# A nanobody against a TfoX N-terminal domain-containing protein

A lone tryptophan sits among the many phenylalanines of the site considered here, on a TfoX N-terminal domain-containing protein from Gemmatimonadota. All structures and effects on binding described below come from computer prediction, and none has been measured.

Target sequence: MALAHRRNDAYQVVRAAILAMPLVTTKRMFGADAFFTGNRMFAFLFDEAIVLKLPETERQDVLDTRQAKPFLTPDQSAFGRWVETPILGSEAASRSIRLAAAAHALARSPQHDGPRKRRRLSRRRAVAVE

Starting nanobody: QVKLEESGGGLVQAGGSLRLSCAASERTDSIVLMAWFRQAPGAEREFVAVIMMGDDDTYYADSVKGRFTISRDNAKVTVYLQMNNLKREDTAVYFCAVLEFRRVGRRVERDYYWGQGTQVTVSS

Predicted complex (target, then binder):
């Protein structure tokens, strides 16, 4: 019981903070709570760790400072911007919430990989219906 | 154990197309990503494409970008590799692979599973 209470505290604090972000939904996946904004998953949370998709500069920063480990494909090759970091402890929970906010912001940003540059002008916000 | 069933390989002329399939069964709700790898004769296995099962985020090896597309079935844990404009250098055994997150006590272990492979042969 005591161990479950300690993990529940950090887990619930991190979970509640992520759910308070704009336009976030959650779904049980991978034995974890997965968090989405729209159809984009930006994090999934376990009892003792969280996996996050970060902007590249922030990803590099947390890897360089060993605050996170890279999330790797089966052959240990690059897997985009995903990282894994522990959540237990007040500093780790606070860091995890900050990193989840960065992951959320990345997931909210427009994505573009085609020849059309007009997608970059979505700052008109299509009349900002959100 | 996660079980993988690959299909769709075969003989095709250069410039042609093939579509590979990989269906996962058993413990499929713990699968985080599915990927395709390939191994040509006398070569090491190399990465081809990967898809994240939660949001369909994808990533490709440079050698296949623009020609290959990984996708998945919304209803099943099945991934596809659509291979267009095939070249002789695409000849290889193609393997499906998965990453599973499995809870062991209070820890989450990552396990990797590989399919048996399916042969793709591109003739000139």
């Amino acid at each position: 019981m005591a161990l479950a209470h300690r993990r529940n505290d950090a887990y619930q604090v991190v979970r509640a903070a992520i759910l308070a972000m704009p336009l976030v939904t959650t779904k049980r996946m991978f034995g974890a709570d997965a968090f989405f904004t729209g159809n984009r998953m930006f994090a999934f949370l376990f009892d003792e760790a969280i996996v996050l998709k970060l902007p590249e500069t922030e990803r590099q920063d947390v890897l360089d400072t060993r605050q996170a480990k890279p999330f790797l494909t089966p052959d240990q090759s690059a897997f985009g911007r995903w990282v894994e970091t522990p959540i237990l402890g007040s500093e780790a929970a606070s860091r995890s919430i900050r990193l989840a906010a960065a992951a959320h912001a990345l997931a909210r940003s427009p994505q573009h990989d085609g020849p059309r540059k007009r997608r970059r002008l979505s700052r008109r916000r299509a009349v900002a219906v959100e | 154990q996660v079980k993988l069933e690959e299909s769709g390989g075969g003989l095709v002329q250069a410039g042609g197309s093939l579509r590979l399939s990989c269906a996962a069964s058993e413990r499929t709700d713990s699968i985080v990503l599915m990927a395709w790898f390939r191994q040509a004769p006398g070569a090491e296995r190399e990465f081809v494409a990967v898809i994240m099962m939660g949001d369909d985020d994808t990533y490709y090896a440079d050698s296949v970008k623009g020609r290959f597309t990984i996708s998945r079935d919304n209803a099943k844990v099945t991934v596809y590799l659509q291979m267009n404009n095939l070249k002789r250098e695409d000849t290889a055994v193609y393997f499906c692979a998965v990453l599973e997150f499995r809870r062991v006590g209070r820890r989450v272990e990552r396990d990797y599973y590989w399919g048996q492979g399916t042969q793709v042969t591109v003739s000139s």

Residues are numbered sequentially along each chain, not by an antibody convention. The target's Trp82 lies in a strand, as do Met41, Phe44 and Lys53, while loops supply Phe30, Phe46, Phe71, Pro74 and Phe79. The starting nanobody meets this surface with its three binding loops, CDR1 to CDR3, and part of its framework. Each variant is made from the best design so far and compared with it.

## 1. L33R/D57Y

Pairing L33R in CDR1 with D57Y in CDR2 is computed to be strongly unfavorable. Binder Leu33 originally rests against target Pro74 and Phe79, and binder Asp57 forms a salt bridge with target Lys53. The variant cannot be placed reliably on the target. Either a charge in a nonpolar patch or the loss of an ion pair could be responsible.

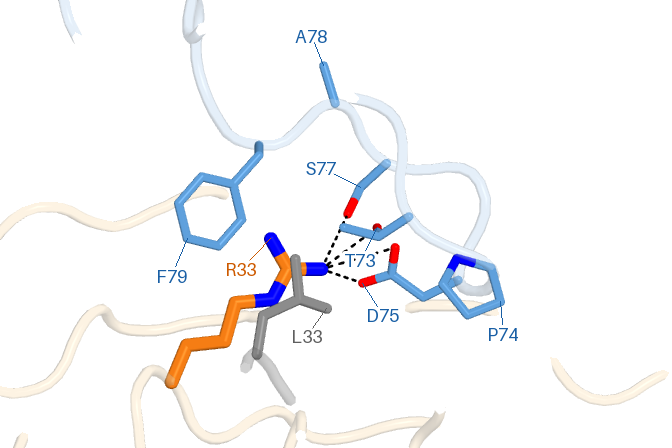
The L33R swap near target Pro74 and Phe79, with the old side chain in gray, the new one in orange and target residues in blue. These views use one predicted model apiece and draw its polar contacts as dashes; the text counts only contacts that most of the models share.

## 2. G54V

The CDR2 swap G54V is computed to be unfavorable. Binder Gly54 only grazes target Met29, Phe30, Phe36 and Met41, and with valine no dependable binding geometry emerges. Although these neighbors are hydrophobic, there may be too little room for a branched side chain, or the loop may need glycine's backbone freedom.

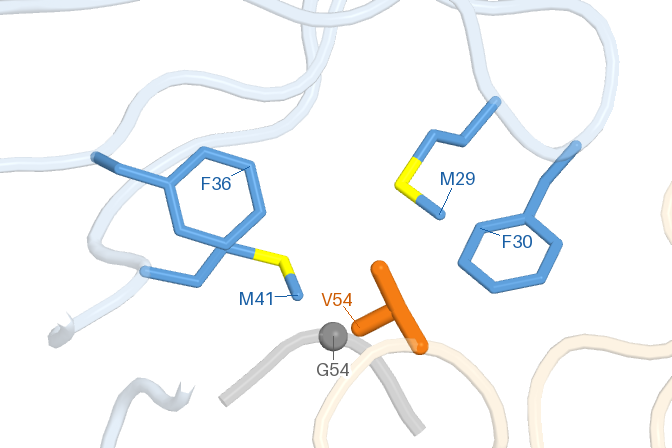
The G54V swap beside target Met29, Phe30, Phe36 and Met41.

## 3. D55V/F101K

With D55V in CDR2 and F101K in CDR3, the computed effect is strongly unfavorable. Binder Asp55 normally lies against target Met41 and hydrogen-bonds to its backbone, while binder Phe101 nestles among target Phe44, Phe46 and Phe71. The variant's placement is uncertain. Valine's side chain cannot make that hydrogen bond, and lysine is costly to bury, so both swaps are plausible causes.

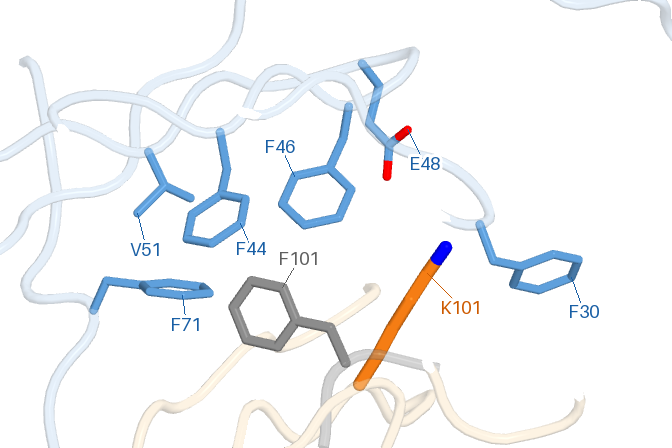
The F101K swap among target Phe44, Phe46 and Phe71.

## 4. G54K

G54K, in CDR2, is computed to be strongly unfavorable. Glycine's light contact with target Met29, Phe30, Phe36 and Met41 gives way to a complex too uncertain to interpret. Lysine probably shares valine's problem of space or backbone shape, and it adds a charge in nonpolar surroundings. The starting design remains the best so far.

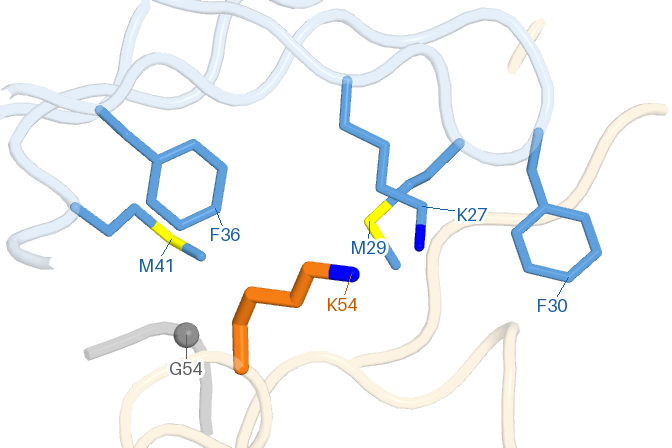
The G54K swap with target Lys27, Met29, Phe30, Phe36 and Met41.

## 5. F101M

In CDR3, F101M is computed to be favorable. Binder Met101 keeps the phenylalanine's contacts with target Phe46 and Phe71 but gives up Phe44, and elsewhere binder Val50 gains contact with target Thr73. A flexible, unbranched hydrophobe may settle between the rings more easily than another rigid ring does. The swap is carried forward.

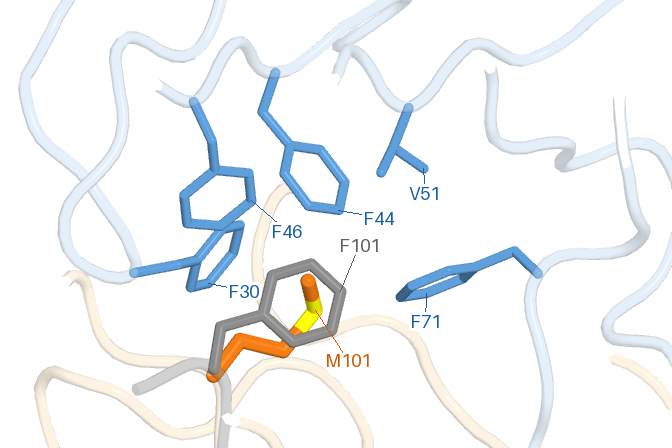
The F101M swap among target Phe44, Phe46 and Phe71.

## 6. G54W/R103H

Combining G54W in CDR2 with R103H in CDR3 is computed to be highly unfavorable. The binder's new Trp54 presses on target Phe30, Met41, Phe44 and Trp82, but the nanobody shifts, and its Met52 loses target Met41 and Phe44. At binder position 103, histidine trades a salt bridge with target Asp47 for a hydrogen bond to the Gly31 backbone and packing against Gly31, Phe46 and Asp47. The tryptophan may displace useful packing, though its effect is not isolated.

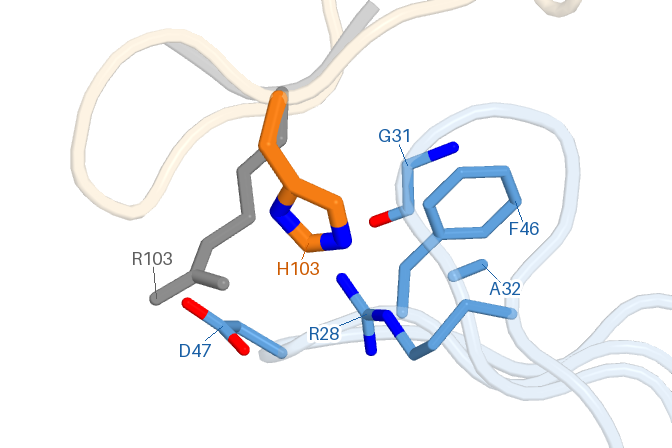
The R103H swap near target Gly31, Phe46 and Asp47.

## 7. D57R/G105E

The variant carrying D57R in CDR2 and G105E in CDR3 is computed to be strongly unfavorable. Beforehand, binder Asp57 pairs with target Lys53 and hydrogen-bonds to Trp82, whereas binder Gly105 has no lasting contact. No trustworthy arrangement is found afterward. Charge reversal beside the lysine is the likelier cause, but this pair cannot prove it.

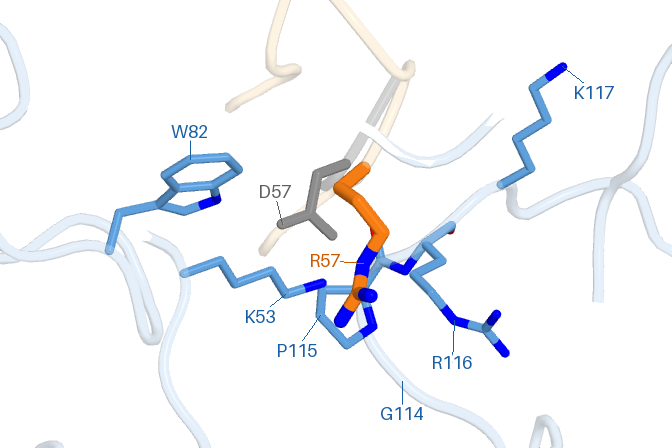
The D57R swap near target Lys53 and Trp82, with the variant laid onto the earlier design's pose.

## 8. T58K/R103Q

Together, T58K in CDR2 and R103Q in CDR3 are computed to be favorable. Binder Arg103 has a salt bridge with target Asp47 but also lies near the like charge of target Arg28. Neutral glutamine instead rests on target Phe46 and Asp47, hydrogen-bonding to the Asp47 backbone and to Glu48. Binder Val108 also gains packing and a backbone hydrogen bond with target Glu48.

Relief of repulsion and the new bonds may explain the gain. Binder position 58 makes no steady contact before or after, though an indirect contribution remains possible. Both swaps are kept.

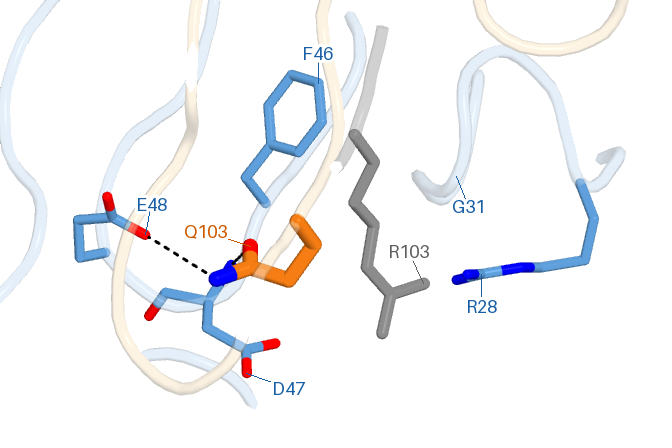
The R103Q swap with target Arg28, Phe46, Asp47 and Glu48.

## 9. Y59N/V108M

Y59N in CDR2 with V108M in CDR3 is computed to be roughly neutral. Binder Asn59 retains the tyrosine's contact with target Phe79 but not Gly80, and binder Met108 stays on target Phe46 while letting go of Glu48. A new contact between binder Asp57 and target Phe79 may offset these losses. Neither swap is adopted.

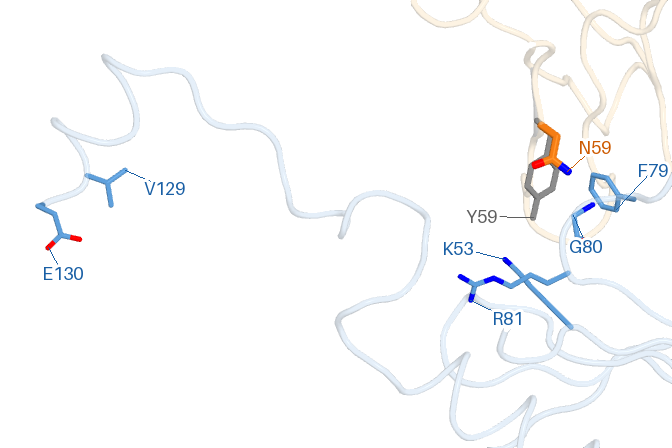
The Y59N swap beside target Phe79 and Gly80.

## 10. R107L

The single CDR3 swap R107L is computed to be unfavorable. Arginine and leucine both merely brush target Glu48, so direct contacts do not explain the result. A longer-range attraction to that acidic residue may be lost.

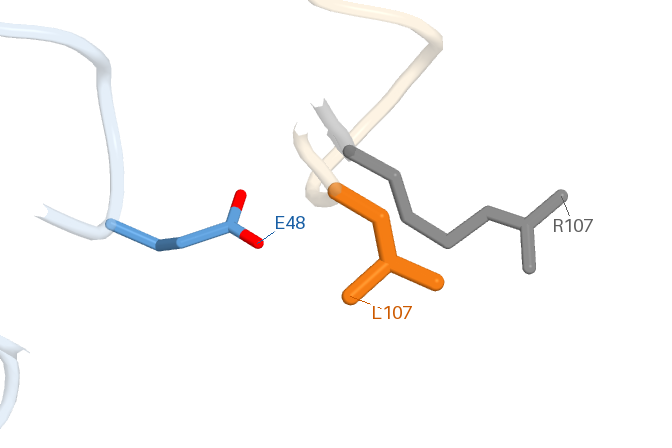
The R107L swap near target Glu48.

## 11. M101L/V108A

For the CDR3 pair M101L/V108A, the computed outcome is strongly unfavorable. Binder Leu101 touches target Phe46 and Phe71, as methionine does. Binder Ala108 keeps target Phe46 but loses valine's packing and backbone hydrogen bond with Glu48, which now pairs with binder Arg106. Binder Leu33 also loses target Phe71 and Thr73. Leucine's branching or alanine's small size could loosen the fit, and the two effects cannot be separated.

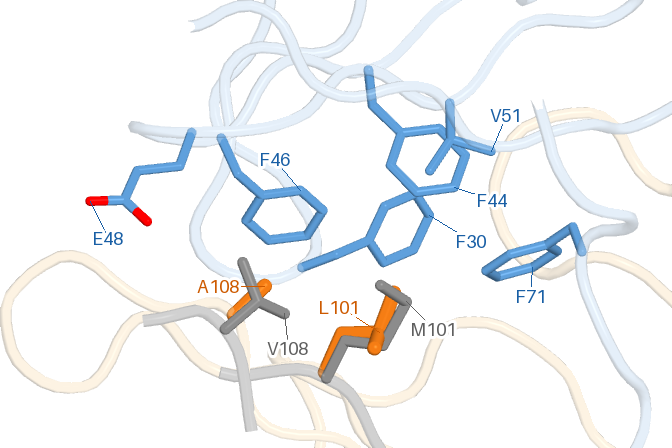
The M101L/V108A swaps with target Phe46, Glu48 and Phe71.

## 12. L33G

Removing a CDR1 side chain through L33G is computed to be unfavorable. Binder Leu33 lies against target Phe71, Thr73 and Phe79, while glycine holds no steady contact. The nanobody shifts, separating its Ala97 from target Pro74 and its Val108 from target Glu48. New contacts, including binder Met52 against target Phe71, apparently fail to replace the lost hydrophobic packing.

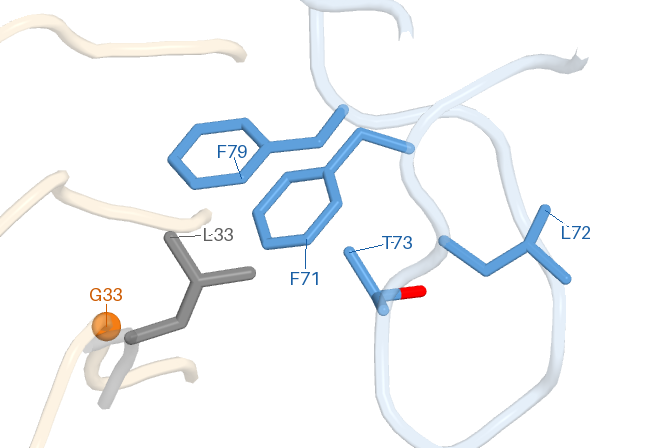
The L33G swap beside target Phe71, Thr73 and Phe79.

## 13. D57R

On its own, D57R in CDR2 is computed to be strongly unfavorable. The aspartate's salt bridge with target Lys53 and hydrogen bond to Trp82 disappear, and the nanobody docks differently, with its Arg57 paired to target Glu84 but close to the positive Lys69. This reversal is thus enough for a large predicted loss without G105E, probably because the carboxylate helps orient the binder.

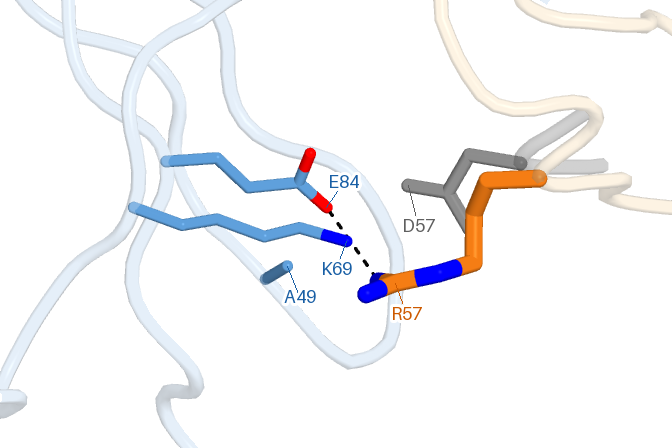
The D57R swap near target Lys69 and Glu84, with the old binder laid onto the new pose.

## 14. Y59I/G105E

Joining Y59I in CDR2 to G105E in CDR3 is computed to be favorable. Binder Ile59 keeps contact with target Phe79 and drops Gly80. Binder Glu105 skims target Arg7 as well as Asp47, which glycine already grazes. Compact packing on the ring or weak attraction to the arginine might help, but the contacts give no clear explanation. Both swaps enter the best design so far.

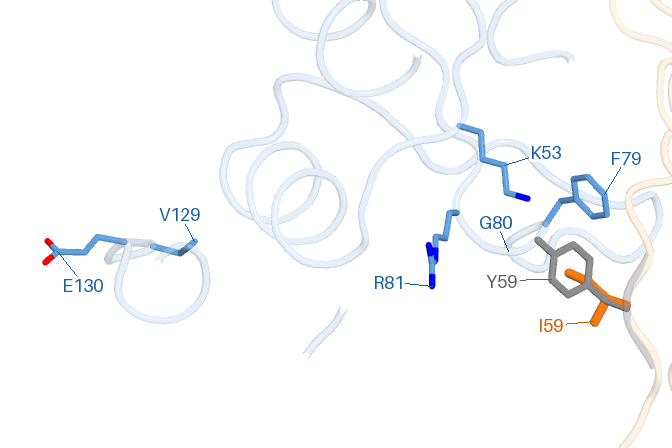
The Y59I swap beside target Phe79 and Gly80.

## 15. S30D/M101W

S30D in CDR1 plus M101W in CDR3 is computed to be highly unfavorable. Binder position 30 stays peripheral, near target Phe30 and now Gly31. Binder Trp101 reaches beyond target Phe46 and Phe71 to Val51 and Glu84, yet hydrogen bonds vanish between binder Asp55 and the target Met41 backbone, and between binder Gln103 and target Glu48. The bulky ring may strain the wider interface, although the added charge could also contribute.

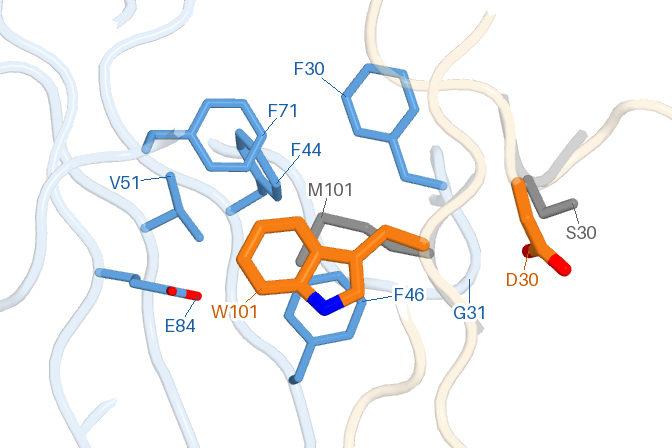
The S30D/M101W swaps with target Phe30, Phe46, Val51, Phe71 and Glu84.

## 16. V32P/V50I

The effect of V32P in CDR1 with V50I in CDR2 is computed to be strongly unfavorable. Binder Val32 fits against target Phe30, Phe44 and Phe71, whereas proline meets Met29 and Phe44. Binder Ile50 keeps target Phe79 but exchanges Thr73 for Pro74. The nanobody shifts, and the backbone hydrogen bond between its Asp29 and target Phe30 is lost. Proline may reshape CDR1, but the larger isoleucine could share responsibility.

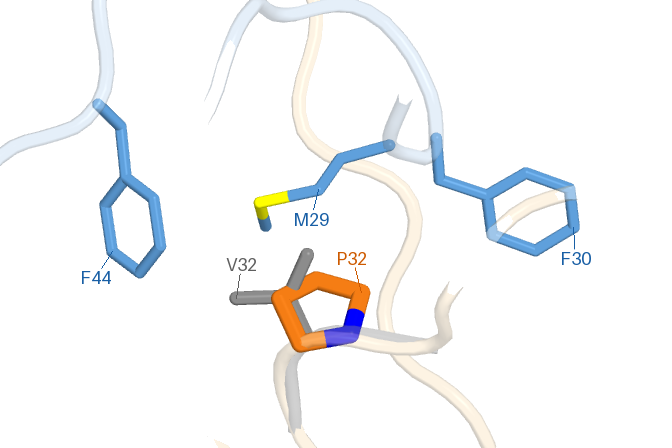
The V32P swap near target Met29, Phe30 and Phe44, with the old binder laid onto the new pose.

## The final design and what the target wants

The best design overall is variant 14, which carries T58K/Y59I/F101M/R103Q/G105E and is computed to be far more favorable than the start.

Final sequence: QVKLEESGGGLVQAGGSLRLSCAASERTDSIVLMAWFRQAPGAEREFVAVIMMGDDDKIYADSVKGRFTISRDNAKVTVYLQMNNLKREDTAVYFCAVLEMRQVERRVERDYYWGQGTQVTVSS

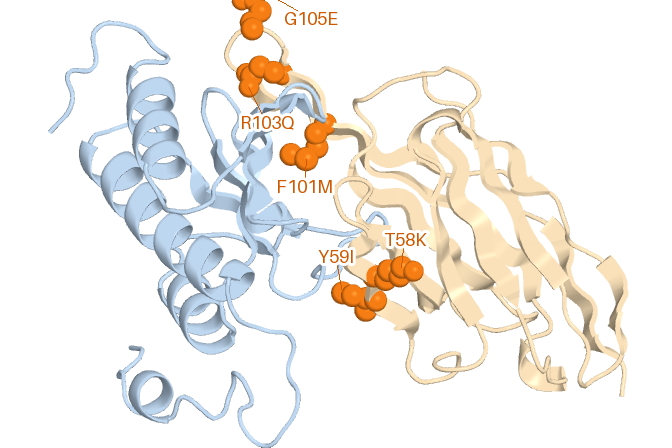
The whole final complex, with the target in pale blue, the binder in pale orange and side chains that differ from the start as orange spheres.

The predictions favor medium-sized hydrophobic side chains against this aromatic surface. Binder Val32, Leu33, Val50, Met52, Ile59, Leu99 and Met101 cover the target's rings, while binder Phe37, Ala97, Tyr112 and Trp114 meet the loop around target Pro74. At binder position 101, methionine is preferred to phenylalanine.

The favored polar contacts include binder Asp57 with target Lys53 and Trp82, and neutral binder Gln103 with target Asp47 and Glu48, although glutamine's benefit is seen only alongside T58K. Binder Asp29 and Asp55 retain hydrogen bonds to the target backbone, and binder Arg110 pairs with target Glu84.

On the binder, the predictions argue against enlarging Gly54, stripping Leu33 of its side chain, reversing the charge of Asp57 or replacing Arg107 with leucine. Proline at position 32 and lysine, leucine or tryptophan at 101 are also suspect, though tested only in pairs. Overall, they favor side chains that fit the existing pose over larger ones that gain local contacts while others are lost.